# A two-helix minibinder against PurS

Our target is PurS, a subunit of phosphoribosylformylglycinamidine synthase, from Alicyclobacillaceae: MKFEVKVRVWLKPSVFDPQGRAVENALHTLGYGDVDRVRVGKYMELAVEAADRAEAEAKVAEMCERVLCNPVVETYDFTLAAAGAAKAGDGQ

We start from this 63-residue minibinder: SPELARRMRELEAIKRAGNRLTERGARGELSPEEFLRQWFQYEDNVMDAIAAVLEAMREEARQ

Let's look at the site. The binder's first helix runs past target Arg66 and Val67 and along a loop carrying Cys69, Asn70, Val72 and Val73. Its second helix reaches from target Phe16, Pro18 and Gln19, across the strand residues Leu11 and Lys42, to Val67 and Leu68.

All the structures and binding outcomes here are computed predictions, with nothing measured in the lab. Each candidate is built on the best design so far, the incumbent, and compared with it.

## The Val67 and Pro18 patches

We begin in the first helix, with methionine 8 to valine. The binder bearing this mutation is predicted to underperform the incumbent by a wide margin. Met8 rests against target Val67, whereas the candidate has no reliable placement on the target. Valine is shorter and less suited to a helix, so lost reach or a less stable helix may be responsible.

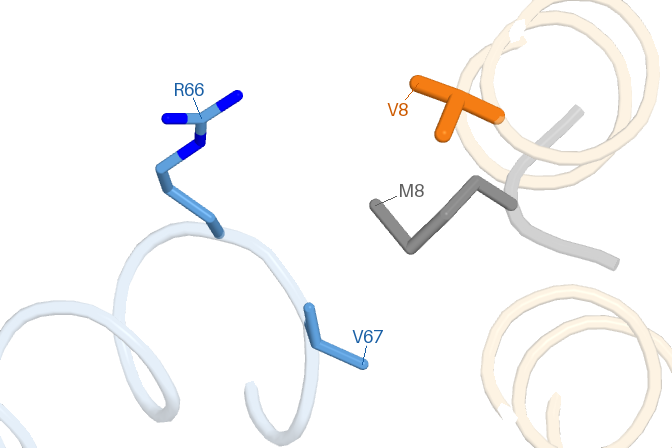
Methionine 8 to valine near target Arg66 and Val67, with the old side chain gray, the new one orange and target residues blue. Only one of the repeated predictions is pictured each time, with dashes for its possible hydrogen bonds; some don't hold up in repeat predictions, and the text doesn't count them.

Next come asparagine 19 to tyrosine and, in the second helix, leucine 36 to tyrosine. The modelled complex is likely far looser than the incumbent's. Binder Asn19 hydrogen-bonds to target Asn70 and touches Val72, while binder Leu36 covers target Pro18, Gln19 and Ala22. No trustworthy structure emerges, and this pair alone cannot tell us which tyrosine does the harm.

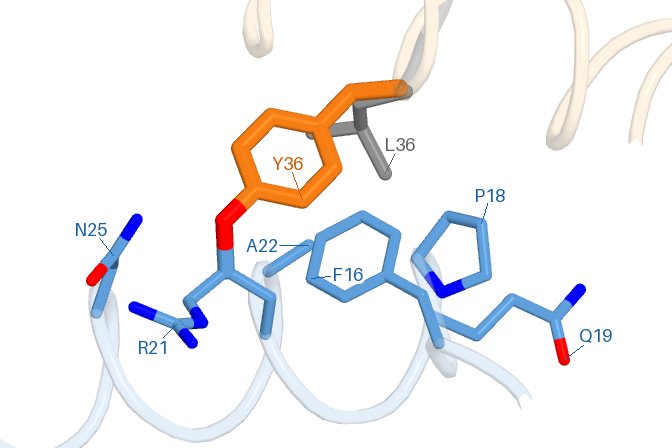
Leucine 36 to tyrosine, with target residues including Pro18, Gln19 and Ala22.

Now take leucine 36 to lysine. Predicted binding strength seems higher than the incumbent's, so Lys36 is carried forward. The lysine gives up leucine's contacts with target Gln19 and Ala22 and only grazes Pro18, so packing does not explain the gain. Perhaps this position is exposed enough to suit a charged side chain.

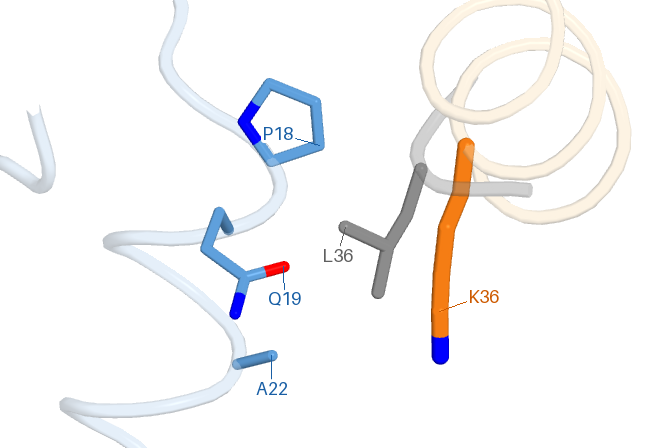
Leucine 36 to lysine beside target Pro18, Gln19 and Ala22.

Staying in the second helix, we pair tryptophan 39 to valine with methionine 57 to valine. In terms of predicted binding, this makes the binder far inferior to the incumbent. Trp39 lies against target Leu11 and Pro18, while Met57 only brushes target Val67. The candidate's bound position is uncertain. Losing the broad ring is the likelier cause, though neither mutation is tested alone.

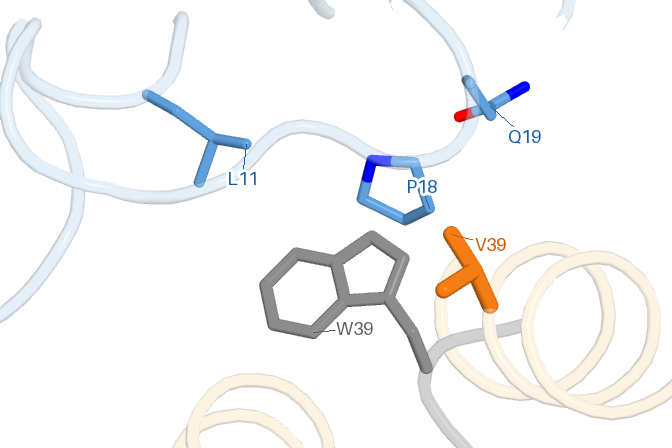
Tryptophan 39 to valine beside target Leu11, Pro18 and Gln19.

Carrying methionine 8 to glutamate and methionine 47 to tryptophan, one in each helix, the binder is expected to bind worse than the incumbent. Glu8 trades packing against target Arg66 and Val67 for a salt bridge with Arg66. Trp47 keeps the contact with target Lys42 and adds Met44, while binder Leu54 and Met57 gain contacts with target Val67 and Arg66, respectively. Added contacts need not help: the salt bridge may not repay the lost packing, or tryptophan may fit awkwardly.

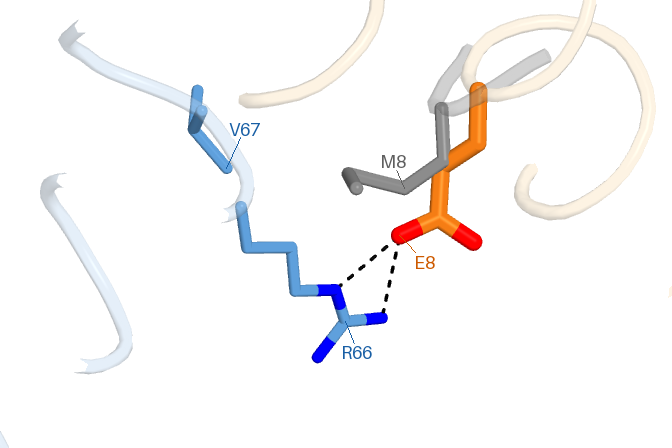
Methionine 8 to glutamate beside target Arg66 and Val67.

## The Asn70 loop and the nonpolar contacts on either side

The binder bearing lysine 15 to phenylalanine and asparagine 19 to tyrosine, both in the first helix, is predicted to fall far short of the incumbent. Lys15 hydrogen-bonds to the backbone of target Arg66, Val67 and Cys69, and both original residues bond to target Asn70. The candidate finds no convincing fit. Phenylalanine's side chain cannot donate hydrogen bonds, but its share of the loss is unknown.

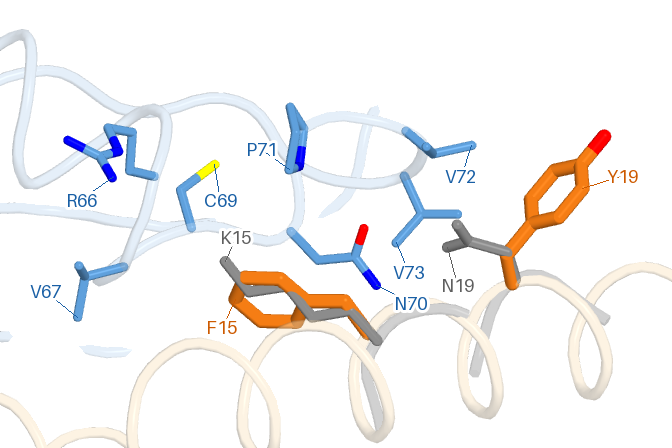
Lysine 15 to phenylalanine and asparagine 19 to tyrosine, with target residues including Val67, Cys69, Asn70 and Val72.

With phenylalanine 35 to isoleucine, in the second helix, the modelled complex is likely about as tight as the incumbent's. Either side chain meets target Phe16 and Pro18, although binder Met8 loses its contact with target Val67 in the candidate. A nonpolar side chain seems enough here, even without a ring. The incumbent keeps Phe35.

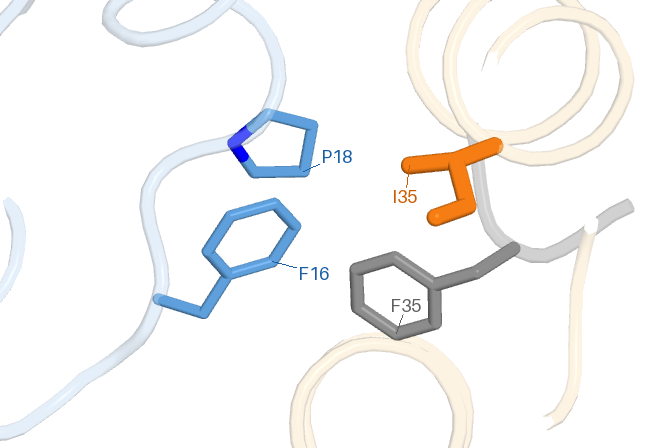
Phenylalanine 35 to isoleucine beside target Phe16 and Pro18.

What about asparagine 19 to tyrosine by itself? Computed binding strength seems far lower than the incumbent's. Where asparagine bonds to target Asn70 and nestles against Val72, tyrosine gives no dependable complex, plausibly because its ring is too large. This mutation could account for both earlier losses that include it, so those say little about Tyr36 or Phe15 in the binder.

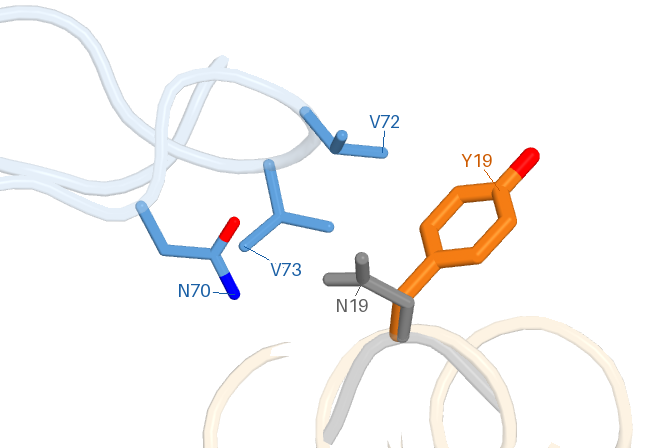
Asparagine 19 to tyrosine, laid onto the earlier design's pose, beside target Asn70, Val72 and Val73.

We turn to leucine 11 to tyrosine with isoleucine 50 to leucine. For binding the target, the pair is predicted to make the binder much inferior to the incumbent. From opposite helices, the original residues converge on target Val67, and Ile50 also meets target Leu68. The candidate cannot be placed with confidence. Either added bulk or altered branching could upset this packing.

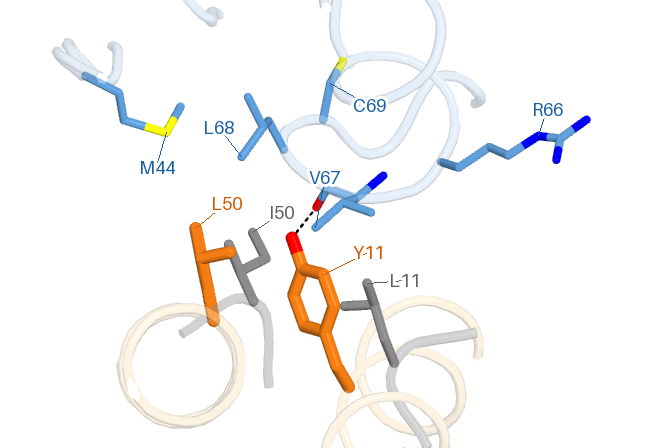
Leucine 11 to tyrosine and isoleucine 50 to leucine, with target residues including Met44, Val67 and Leu68.

Carrying lysine 15 to arginine, the binder is expected to bind less well than the incumbent. Arginine keeps the bonds to the backbone of target Val67 and Cys69 and still touches Asn70, but the hydrogen bonds to Arg66 and Asn70 disappear. Target Val67 also loses binder Met8 and gains binder Leu54. The charge is unchanged, so lysine's compact tip probably fits better.

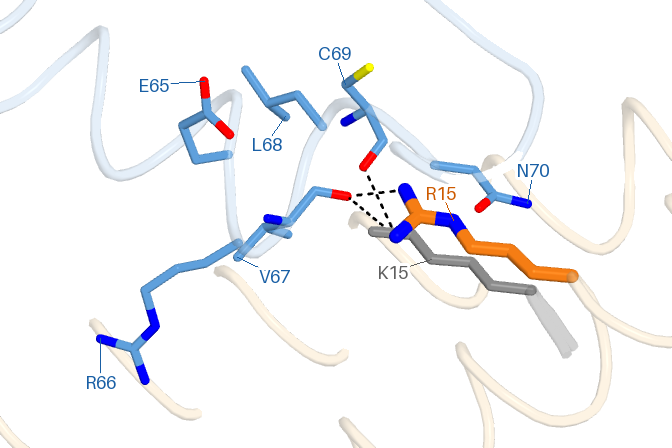
Lysine 15 to arginine beside the target stretch from Glu65 to Asn70.

The binder bearing leucine 54 to methionine, late in the second helix, is predicted to outperform the incumbent. Met54 therefore joins Lys36 in the design we carry forward. Leucine sits against target Leu68, whereas methionine makes only glancing contact with target Val67. Its flexibility might let the helices settle more comfortably, but the contacts offer no clear explanation.

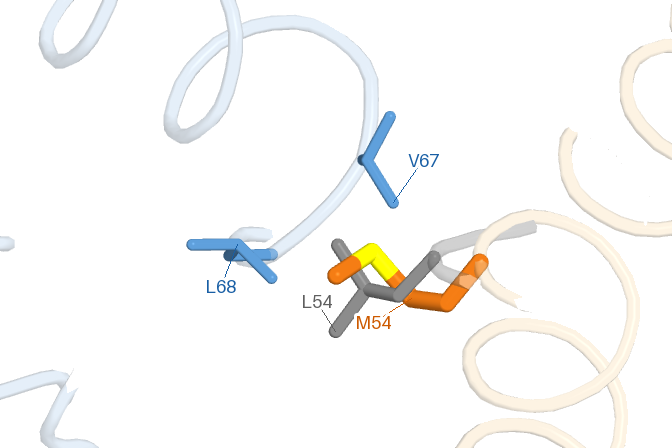
Leucine 54 to methionine beside target Val67 and Leu68.

With asparagine 19 to methionine, the modelled complex is likely much looser than with our new incumbent. Methionine lacks the amide with which asparagine can bond to target Asn70, and no credible bound arrangement appears. A greasier neighbour for target Val72 seems a poor substitute.

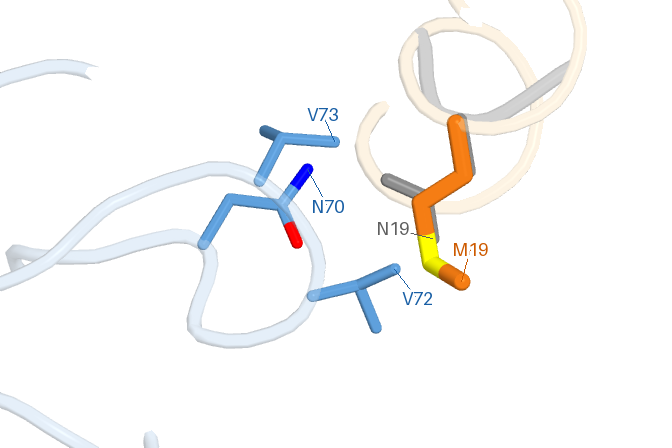
Asparagine 19 to methionine, overlaid on the earlier design's pose, near target Asn70, Val72 and Val73.

For asparagine 19 to serine, predicted binding strength seems lower than the incumbent's. Serine preserves both the hydrogen bond to target Asn70 and the contact with Val72, which may be why it costs less than tyrosine or methionine. Being shorter than asparagine, it may make those contacts less well.

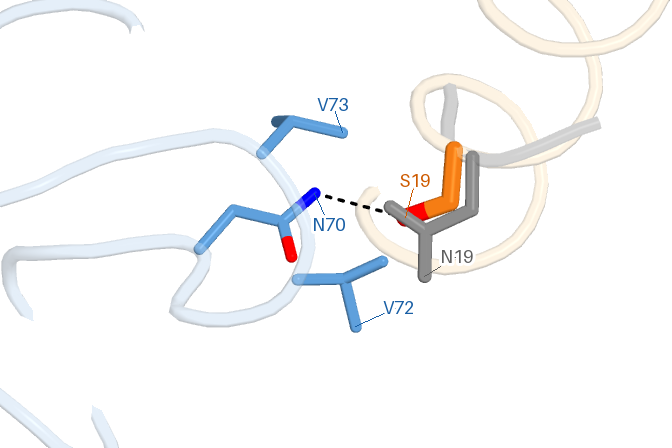
Asparagine 19 to serine beside target Asn70, Val72 and Val73.

Lysine 15 to arginine returns, now alongside Met54. In terms of computed binding, it makes the binder far inferior to the incumbent. Lysine still holds its hydrogen bonds to the target backbone, but this time arginine yields no reliable complex. That again suggests a demanding geometry, though the contacts do not explain the larger penalty.

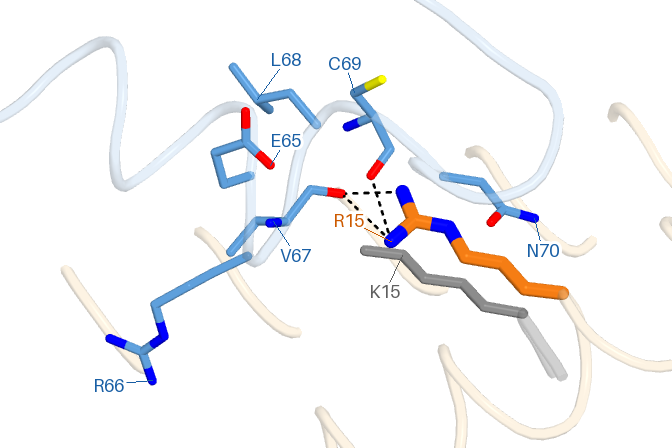
Lysine 15 to arginine, with target residues Glu65 through Asn70.

## The flanks: target Val15, Val73, Val67 and Gln19

Carrying threonine 22 to arginine, farther along the first helix, the binder is predicted to bind worse than the incumbent. Threonine touches target Val15 and Val73. Arginine keeps only Val15, and binder Lys36 loses its contact with target Pro18. A long, charged side chain is probably a poor partner for two valines.

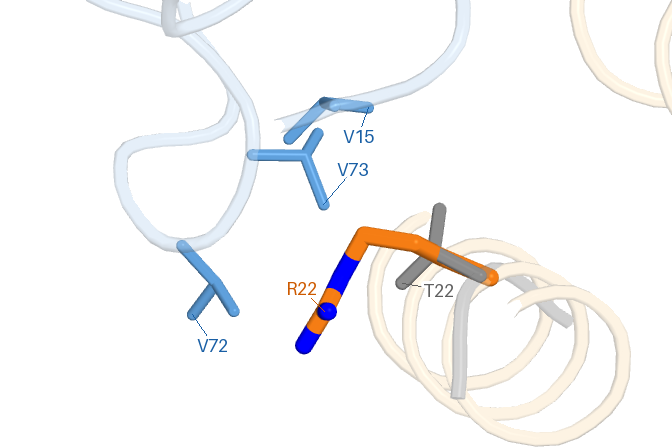
Threonine 22 to arginine beside target Val15, Val72 and Val73.

The binder bearing asparagine 19 to phenylalanine is expected to trail the incumbent by a long way. Asparagine's contacts with target Asn70 and Val72 give way to an uncertain placement. As with tyrosine, a ring may be too bulky, and this one has no polar group to offer.

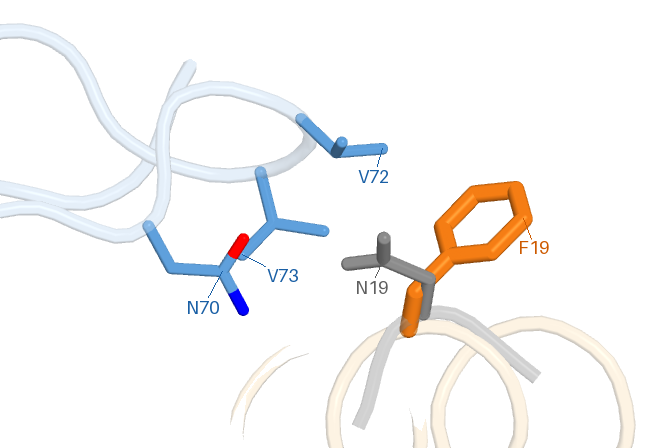
Asparagine 19 to phenylalanine, superimposed on the earlier design's pose, near target Asn70, Val72 and Val73.

With methionine 54 to glutamine, the modelled complex is likely far looser than the incumbent's. Methionine only skims target Val67, so that contact hardly explains why the candidate has no convincing fit. Since leucine and methionine both fare better, a polar amide may be unwelcome beside target Val67 and Leu68.

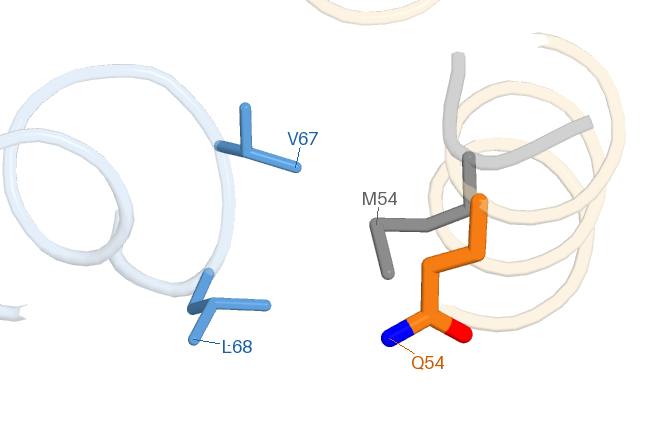
Methionine 54 to glutamine beside target Val67 and Leu68.

Now combine threonine 22 to valine with phenylalanine 40 to leucine. Predicted binding strength seems higher than the incumbent's, and both mutations are kept. Val22 still meets target Val15 and Val73, with a methyl in place of threonine's hydroxyl. In the second helix, Leu40 maintains the contact with target Gln19 using less bulk. Either change could help, and we cannot divide the credit.

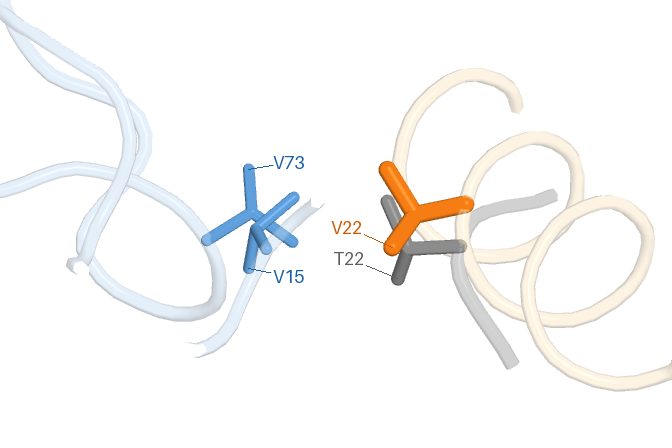
Threonine 22 to valine beside target Val15 and Val73.

## The whole interface

The best design overall carries Val22, Lys36, Leu40 and Met54, and is predicted to bind far better than the start: SPELARRMRELEAIKRAGNRLVERGARGELSPEEFKRQWLQYEDNVMDAIAAVMEAMREEARQ

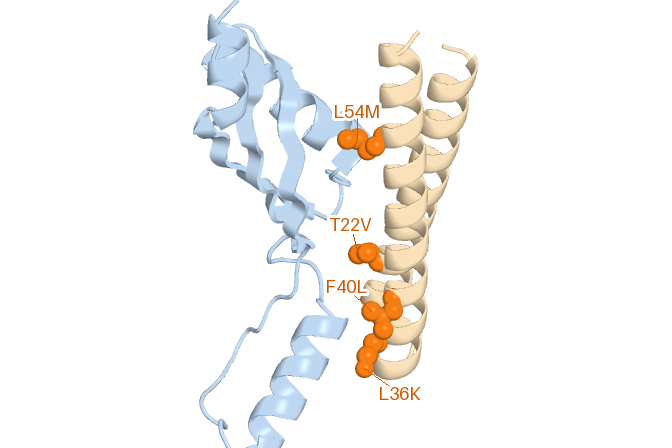
The final complex, with the target pale blue, the binder pale orange and side chains that differ from the start as orange spheres.

So what does PurS want? Around its Asn70 loop, the predictions favor precise polar contacts: binder Lys15 bonding to the target backbone, and binder Asn19 bonding to target Asn70. In the final model, binder Tyr42 also bonds to target Asn70, and binder Glu43 forms a salt bridge with target Lys42, though close to the like charge of target Glu74. Neither of those two binder positions is varied here.

Around that center, the predictions favor nonpolar packing. Binder Met8, Leu11, Ile50 and Val53 surround the target helix from Arg66 to Leu68, with methionine preferred nearby at position 54, and binder Met47 lies against target Lys42. Near target Pro18, the favored binder keeps the large Trp39, accepts phenylalanine or isoleucine at 35, and prefers lysine to leucine at 36. Binder Val22 and Leu40 are favored as a pair.

Among single mutations, the predictions argue against valine at 8, arginine at 15 or 22, glutamine at 54, and every replacement tried at 19, especially the bulky ones.